The target is an HNH domain-containing protein from Salinivirgaceae, and the sequence shown may be only one domain of it.

Target sequence: MNNFKCPKCDAYLNICDQIVLAAENEIGQHGLILLHQELGNYTVDFHEKFNVTQGEKLKLYCPACHKNLTSHKTDELAHIVMEDEDGTPFEIHFSKTKGEEATYKIEGKSVEYYGISHPKYLNFFNLSAIK

Starting binder, an 82-residue minibinder: SFLKMIERFLNELERDVEKRERALKLLSKANIIILMLEYDDADKYSEIISLLEEVKAYVDKKNYDKAKKTIKKAKKIVKELQ

Backbone model:
């Protein structure tokens, strides 16, 4: 079973089959966002009081340490850590924009991509390592 | 909903409570549950939150009988709220 962690505080981010993040929408409302842990599955749940419209760019934070999860690759992406069953760590970068299906899984120089929008941010990754 | 996810978590925890290494790993994720409950309605869920802290304490002390009873109490409350 894969686990997901904050890259800054190492807290677990996943419970059952979902990843839990703190979020702020463009009008400054705060809430929790629940992402499906399967890469390429873009099912998203929100708390009913927290509304996000299609195309809205969210700010994403670790719910434990409250640090911003913006990727160092580009401010359009978030960054979390995935550990597989053997404990091997991967960088997971994914779009902070509602409805934008772009995810990048990195191990060293290898890059796997997911989602129909994946071409949008490929230029921020080493193309020679993209699978 | 949060409550169905929490019920699934409690079922897994009850199944593994006497397997100390697995129980401690599951309990390290219990902070996610607590944060979700506090976000939704801390007053409404205060008893579930307290029971999760008790489970952590009982597992830490290796009191698996009390830990299991506490998990069952939490499951009952979660089911009643649904």
């Amino acid at each position: 079973m894969n686990n997901f962690k904050c890259p800054k505080c190492d807290a677990y981010l996943n419970i059952c089959d979902q990843i839990v993040l703190a979020a702020e929408n463009e009008i400054g409302q705060h809430g929790l966002i629940l992402l499906h842990q399967e890469l390429g599955n873009y099912t998203v749940d929100f708390h009913e009081k927290f509304n996000v419209t299609q195309g809205e760019k969210l700010k994403l934070y670790c719910p434990a340490c409250h640090k911003n999860l913006t990727s160092h690759k580009t401010d359009e992406l978030a960054h979390i850590v995935m550990e597989d069953e053997d404990g091997t760590p991967f960088e997971i970068h994914f779009s902070k924009t509602k409805g934008e299906e772009a995810t990048y899984k990195i191990e060293g120089k290898s890059v796997e991509y997911y989602g129909i929008s994946h071409p949008k941010y490929l230029n921020f990754f080493n193309l020679s390592a993209i699978k | 909903s949060f409550l169905k996810m929490i019920e699934r978590f409690l079922n897994e925890l009850e199944r593994d409570v006497e397997k100390r290494e697995r129980a401690l790993k599951l309990l390290s994720k219990a902070n996610i549950i607590i944060l979700m409950l506090e976000y939704d309605d801390a007053d409404k869920y205060s008893e579930i939150i307290s029971l999760l802290e008790e489970v952590k304490a009982y597992v830490d002390k290796k009191n698996y009988d009390k830990a299991k009873k506490t998990i069952k109490k939490a499951k009952k409350i979660v089911k009643e709220l649904q």

Every structure and every change in binding described here is computed, judged by how convincingly a model predicts the two proteins to meet, and none of it has been measured in a laboratory.

## Candidate 1: N31H/Y39E

Both mutations sit on the binder's helix 2. Asn31 has no steady contact with the target. Tyr39 lies against the target's Gly31, Leu32 and His47, and its side chain hydrogen-bonds to the backbone of the target's His30.

The pair is favored by the calculation, so N31H/Y39E becomes the incumbent. His31 now contacts the target's Tyr12 and hydrogen-bonds to its backbone through the side chain. Glu39 keeps Leu32 and His47 but gives up Gly31 and the hydrogen bond to His30. A likely contribution is the polar, aromatic histidine, which finds a partner where asparagine had none. The two mutations arrive together, so their shares cannot be separated.

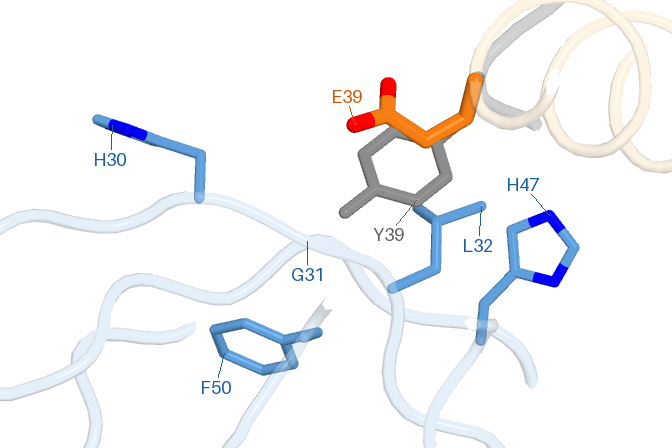
Close-up of Y39E, with the old side chain in gray, the new one in orange and the target's residues in blue, including Leu32 and His47. These views use one predicted model apiece and draw its polar contacts as dashes; the discussion ignores those that don't recur across predictions.

## Candidate 2: M36V/D40Y

These mutations are one helical turn apart on helix 2. Met36 touches the target's Leu34 and His47, and its backbone hydrogen-bonds to His47. Asp40 rests against the target's Glu48.

This candidate is predicted to impair binding, and the incumbent stays. Val36 moves its contact to the target's Leu32, while Tyr40 lies on His47. Elsewhere, the binder's Phe2 gains Leu32 and Leu34 and its Met5 gains Val20, but Ser28 loses Tyr12. One plausible reason is that tyrosine replaces a compact, charged side chain with a bulky, uncharged one.

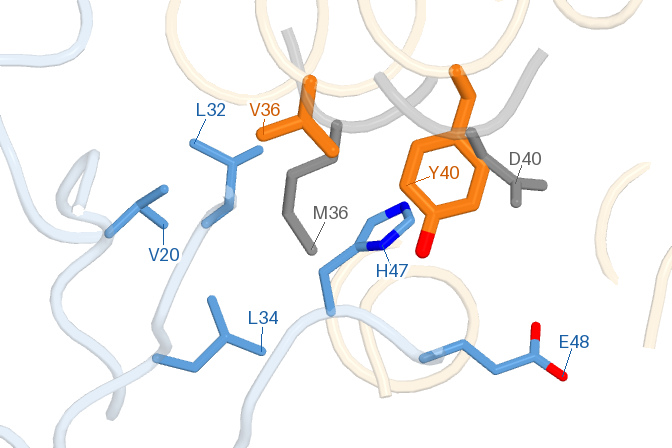
Close-up of M36V and D40Y beside the target's Val20, Leu32, Leu34, His47 and Glu48.

## Candidate 3: M36V/D40A

The same incumbent residues change again, with the same starting contacts: Met36 on the target's Leu34 and His47, and Asp40 against Glu48. This time position 40 receives alanine.

The combination is predicted to be highly deleterious, and the incumbent is kept. Val36 again reaches the target's Leu32, but Ala40 has no steady contact. The whole pose shifts, and His31 loses its hydrogen bond to the backbone of the target's Tyr12. Since M36V is shared with the previous candidate, the comparison isolates position 40: alanine is predicted to be worse there than tyrosine. Alanine is probably too small and nonpolar to replace what aspartate offers.

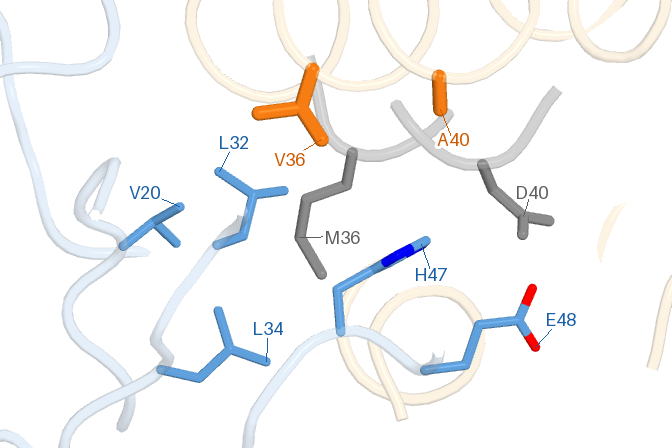
Close-up of M36V and D40A beside the target's Val20, Leu32, Leu34, His47 and Glu48.

## Candidate 4: S28T/H31K

Both residues meet the target at Tyr12. Ser28 packs against it, and His31 adds a side-chain hydrogen bond to its backbone.

Predicted binding is greatly reduced, so neither mutation is carried forward. The model does not settle on a dependable placement, which leaves no new contacts to interpret. Lysine is longer than histidine, positively charged and not aromatic, so it may not fill the same role beside Tyr12. The part played by the slightly larger threonine remains unknown.

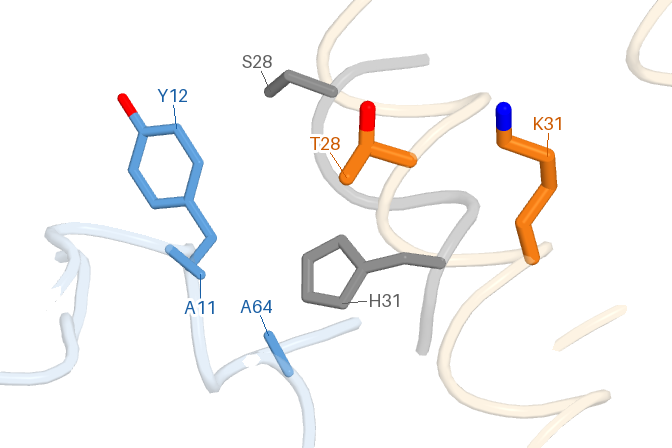
Close-up of S28T and H31K, laid onto the earlier design's pose, near the target's Ala11, Tyr12 and Ala64.

## Candidate 5: F9M/K29Y

This candidate changes helix 1 and helix 2 together. Phe9 packs against the target's Ile15. Lys29 contacts Tyr12 and hydrogen-bonds to Asn3.

The calculation strongly disfavors the pair, and the incumbent remains in place. Again the predicted arrangement is too uncertain to read contacts from. Methionine removes the aromatic ring at position 9, and tyrosine removes the positive charge at position 29; either loss could matter, and the test does not tell them apart.

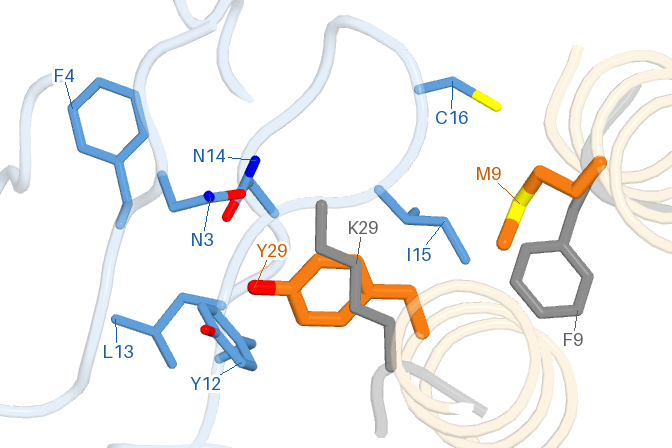
Close-up of F9M and K29Y, laid onto the earlier design's pose, near the target's Asn3, Tyr12, Ile15 and Cys16.

## Candidate 6: F9Y/E39Q

Position 9 is tried with another aromatic residue, while position 39 loses its charge but stays polar. In the incumbent, Phe9 packs on the target's Ile15 and Glu39 contacts Leu32 and His47.

The pair is predicted to stabilize the complex, and F9Y/E39Q joins N31H in a new incumbent. Gln39 keeps both of the old contacts, whereas Tyr9 has no steady one. The pose shifts, and new charge pairs form between the binder's Arg20 and the target's Asp10, and between the binder's Glu21 and the target's Lys5. Glu21 also hydrogen-bonds to Tyr12. These attractions may help, but contacts at the mutated positions do not explain the gain.

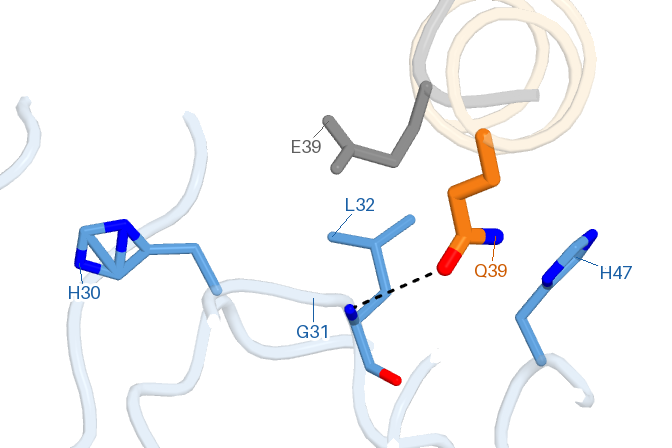
Close-up of E39Q beside the target's His30, Gly31, Leu32 and His47.

## Candidate 7: L35F/E53A

Leu35, on helix 2, makes only slight contact with the target's Leu32 and Pro63. Glu53, on helix 3, hydrogen-bonds to His66.

The double mutation is predicted to destabilize the complex severely, so both original residues stay. Phe35 actually touches more of the target: Val20, Leu21, Ala22, Leu32 and Pro63. Ala53 touches nothing steadily, and the contacts from Arg20 and Glu21 disappear. Phenylalanine's extra bulk may fit poorly despite its wider reach, though the loss of Glu53 could be equally important. A longer contact list is no guarantee of a better prediction.

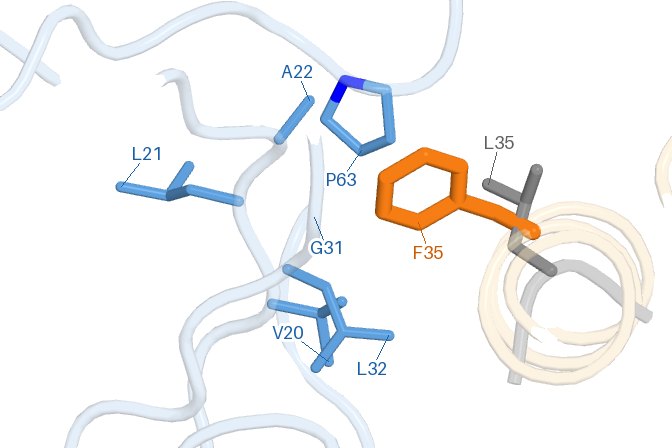
Close-up of L35F beside the target's Val20, Leu21, Ala22, Leu32 and Pro63.

## Candidate 8: K61E/Q39E

Gln39 rests on the target's Leu32 and His47. Lys61, on helix 3, makes no steady contact. Both become glutamate.

Predicted binding is much reduced, and the incumbent is unchanged. Glu39 holds the same two target residues, and Glu61 remains without a contact. Lys29 regains its hydrogen bond to the target's Asn3, while the contacts of Arg20 and Glu21 vanish. Nothing at either mutated position accounts for so large a drop.

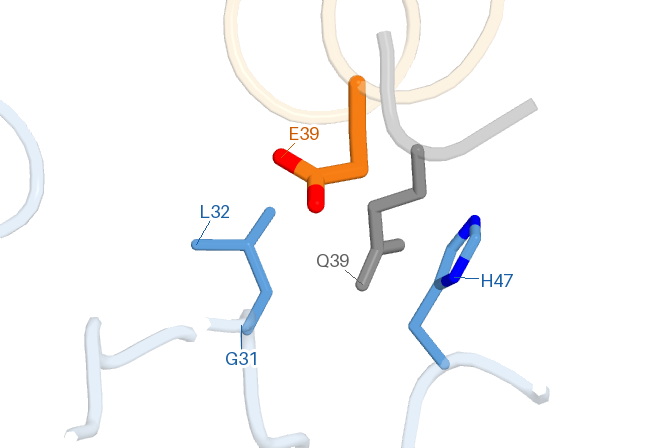
Close-up of Q39E beside the target's Gly31, Leu32 and His47.

## Candidate 9: Q39E/D40Y

Two neighbors on helix 2 change. Gln39 contacts the target's Leu32 and His47, and in this incumbent Asp40 hydrogen-bonds to His47.

The result is predicted to be strongly deleterious, and the incumbent stands. Glu39 keeps its contacts. Tyr40 packs on His47 without the hydrogen bond, and the binder's Leu35 gains Pro63. Losing the compact acid that pairs with His47 is a reasonable explanation, although Q39E is present too.

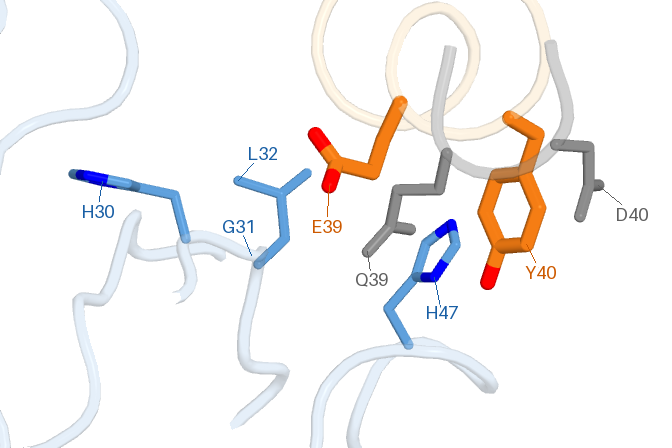
Close-up of Q39E and D40Y beside the target's His30, Gly31, Leu32 and His47.

## Candidate 10: D16F/Q39E

Asp16 lies on helix 1 without a steady target contact. Gln39 again covers the target's Leu32 and His47.

This combination is heavily disfavored by the calculation and is set aside. Phe16 finds no target contact either, while Glu39 retains both of its own. The pose shifts, bringing Met5 onto the target's Cys16 and Lys29 onto Asn3 and Tyr12, at the expense of the contacts from Arg20 and Glu21. Swapping a charged residue for a large nonpolar one may be unfavorable where the target offers it no partner, but the contacts do not establish the cause.

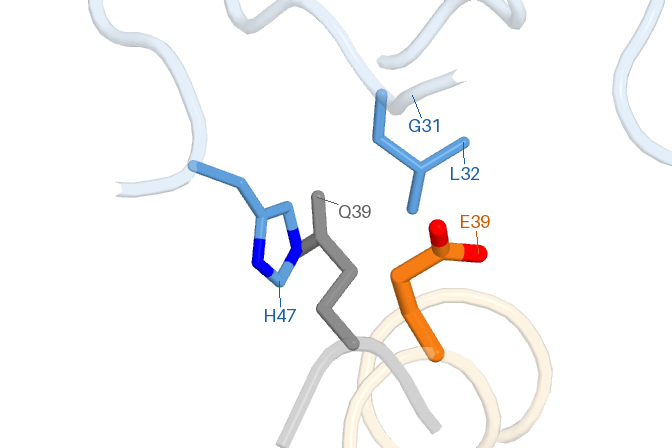
Close-up of Q39E beside the target's Gly31, Leu32 and His47.

## Candidate 11: Y9F/D40Y

Tyr9 has no steady contact in the incumbent, and Asp40 hydrogen-bonds to the target's His47. The mutations restore phenylalanine at 9 and place tyrosine at 40.

Binding is predicted to be severely impaired, leaving the incumbent as it was. Phe9 regains the target's Ile15, and Met5 reaches Ile15, Cys16 and Gln18. Tyr40 packs on His47, but the hydrogen bond is gone. The added nonpolar contacts do not rescue the prediction. Loss of aspartate's small, charged side chain is again a plausible cause, with Y9F as a possible contributor.

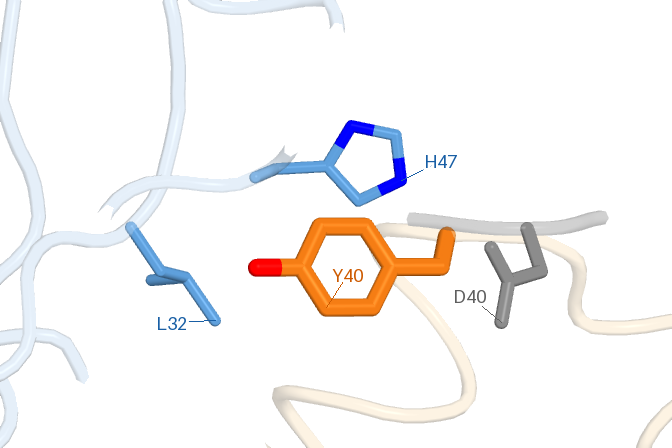
Close-up of D40Y beside the target's Leu32 and His47.

## Candidate 12: I32V/L35N

Ile32 packs on the target's Leu13 and Val20, and Leu35 lightly touches Leu32 and Pro63. One mutation trims a nonpolar side chain, and the other makes its position polar.

The pair is predicted to destabilize the complex by a wide margin, so the incumbent keeps Ile32 and Leu35. No reliable new placement emerges. Valine offers less nonpolar surface and asparagine is a poor match for nonpolar neighbors, so either change, or both, could weaken this patch.

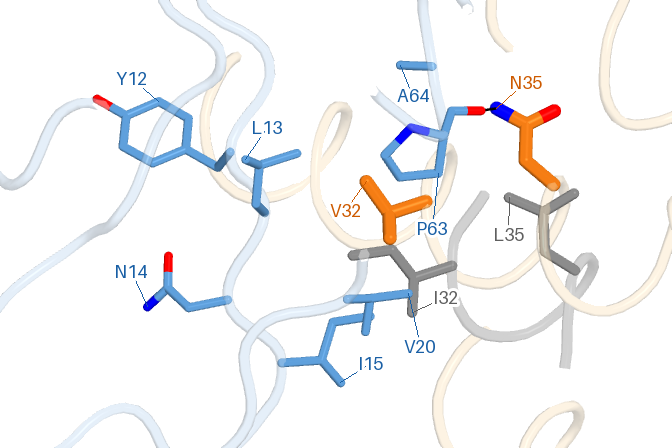
Close-up of I32V and L35N beside the target's Leu13, Val20 and Pro63.

## Candidate 13: D40E/K56E

Asp40 hydrogen-bonds to the target's His47. On helix 3, Lys56 packs on Cys9 and Ala11, and its side chain hydrogen-bonds to the backbone of Cys9.

Predicted binding falls sharply, and neither glutamate is retained. The model gives no dependable arrangement to examine. D40E preserves the charge but lengthens the side chain, while K56E reverses a charge; the second is the more drastic chemical change, yet the pair cannot show which matters more.

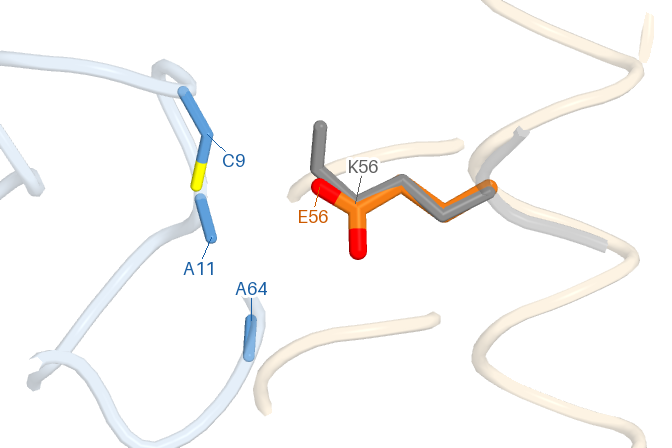
Close-up of K56E, laid onto the earlier design's pose, near the target's Cys9, Ala11 and Ala64.

## Candidate 14: M36V/Q39E

Met36 now packs on the target's Leu34, and Gln39 on Leu32 and His47.

Predicted binding is essentially unchanged, so the incumbent is retained. Val36 contacts Ile15 and Val20, and Glu39 keeps its usual pair. The pose shifts: Lys29 hydrogen-bonds to Asn3, while the contacts of Arg20 and Glu21 are lost. Valine and methionine are both nonpolar, which may be why this exchange is tolerated. Glutamate at 39 is evidently not ruinous in every combination.

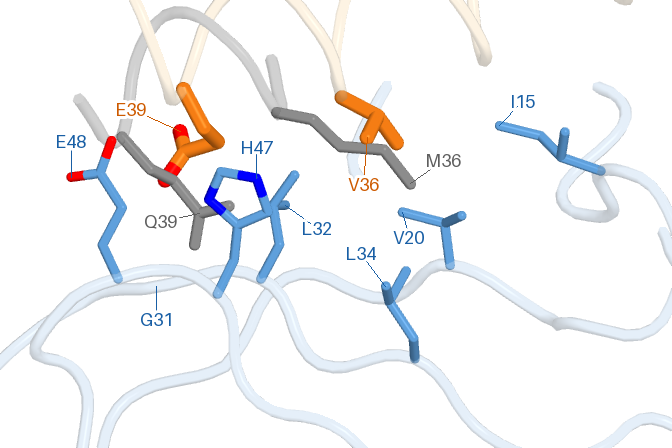
Close-up of M36V and Q39E beside the target's Ile15, Val20, Leu32, Leu34 and His47.

## Candidate 15: R22P/M36V

Arg22 sits in the loop between helices 1 and 2 and has no steady target contact. Met36 packs on the target's Leu34.

This candidate is predicted to improve binding, and R22P/M36V is carried into a new incumbent. Val36 packs on Leu32, Met5 takes up Leu34, and Tyr9 settles on Ile15 and Cys16. Pro22 still does not touch the target; it may act indirectly, since proline restricts the backbone, but its effect is not isolated. The contacts of Arg20 and Glu21 are lost here as well, so the gain does not depend on them.

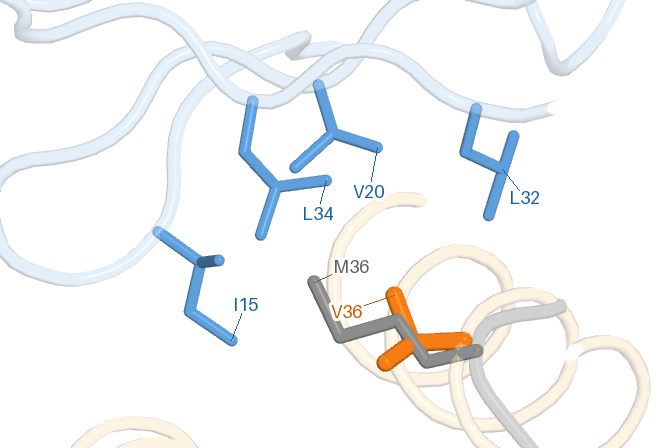
Close-up of M36V beside the target's Ile15, Val20, Leu32 and Leu34.

## Candidate 16: E12Y/S28L

Glu12, on helix 1, packs on the target's Ile15 and Cys16 and hydrogen-bonds to the backbone of Cys16. Ser28 packs on Tyr12 and hydrogen-bonds to its backbone. Both bonds come from the binder's side chains.

The double mutation is predicted to be profoundly deleterious, and the incumbent survives. The new placement is too uncertain to interpret. Leucine's side chain cannot hydrogen-bond as serine's does, and tyrosine lacks glutamate's charge, so one or both polar anchors may be lost.

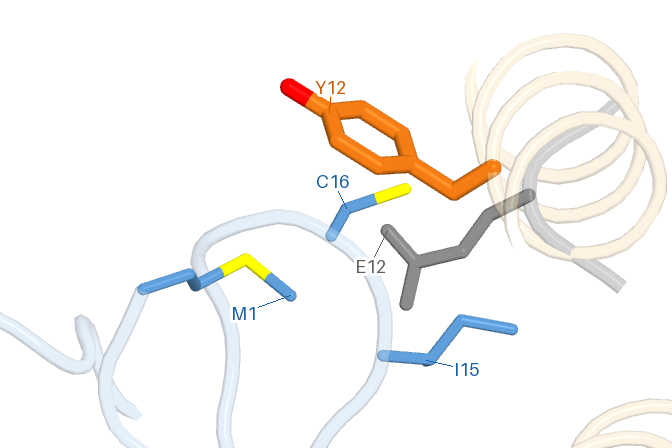
Close-up of E12Y beside the target's Met1, Ile15 and Cys16.

## The final design

The last incumbent is the overall best. It carries F9Y, R22P, N31H, M36V and Y39Q relative to the starting binder, and its predicted binding is greatly improved over that start.

Final binder: SFLKMIERYLNELERDVEKREPALKLLSKAHIIILVLEQDDADKYSEIISLLEEVKAYVDKKNYDKAKKTIKKAKKIVKELQ

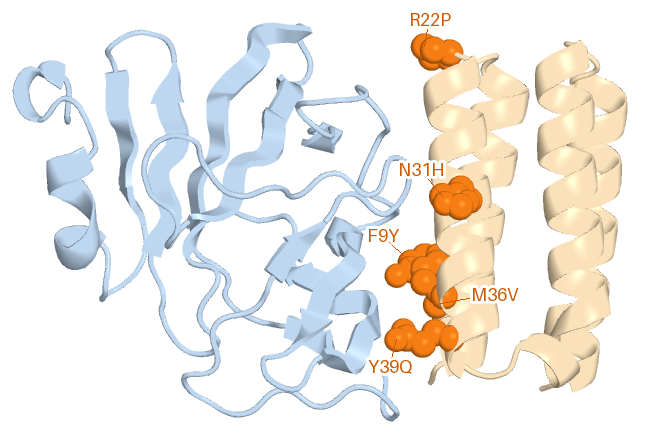
The whole final complex, with the target in pale blue, the binder in pale orange and the side chains that differ from the start as orange spheres.

## What this target wants from a binder

The predictions favor a helix 2 that combines nonpolar packing with a few well-placed polar groups. Ile32 covers the target's Leu13 and Val20, and Leu35 meets Pro63. Trimming the first while making the second polar is strongly disfavored, as is enlarging Leu35 alongside the loss of Glu53. Position 36 is more forgiving: valine appears in better, equal and worse combinations, so a modest nonpolar residue suffices.

Asp40, beside His47, has the most consistent support. Tyrosine, alanine and glutamate all accompany predicted losses, which favors a short acidic side chain, although a second mutation is always present. Position 39 suits a polar residue over Leu32 and His47. Glutamine is in the best design, but its advantage over glutamate is unproven.

Around Tyr12, the predictions favor small, polar Ser28, with His31 nearby. In the final model, His31 hydrogen-bonds to the backbone of Pro63 and packs on Ala64. On helix 1, an aromatic residue at 9 and Glu12 serve the Ile15 and Cys16 region; Tyr9 also hydrogen-bonds to Gln18. Lys29 is worth keeping, though its only replacement was tested together with F9M.

What to avoid is bulk added merely to gain contacts, loss of polar anchors, and charge reversal at Lys56, with the caution that each was tested in a pair. Mutations away from the interface deserve care too, because some accompany large predicted losses that the contacts cannot explain.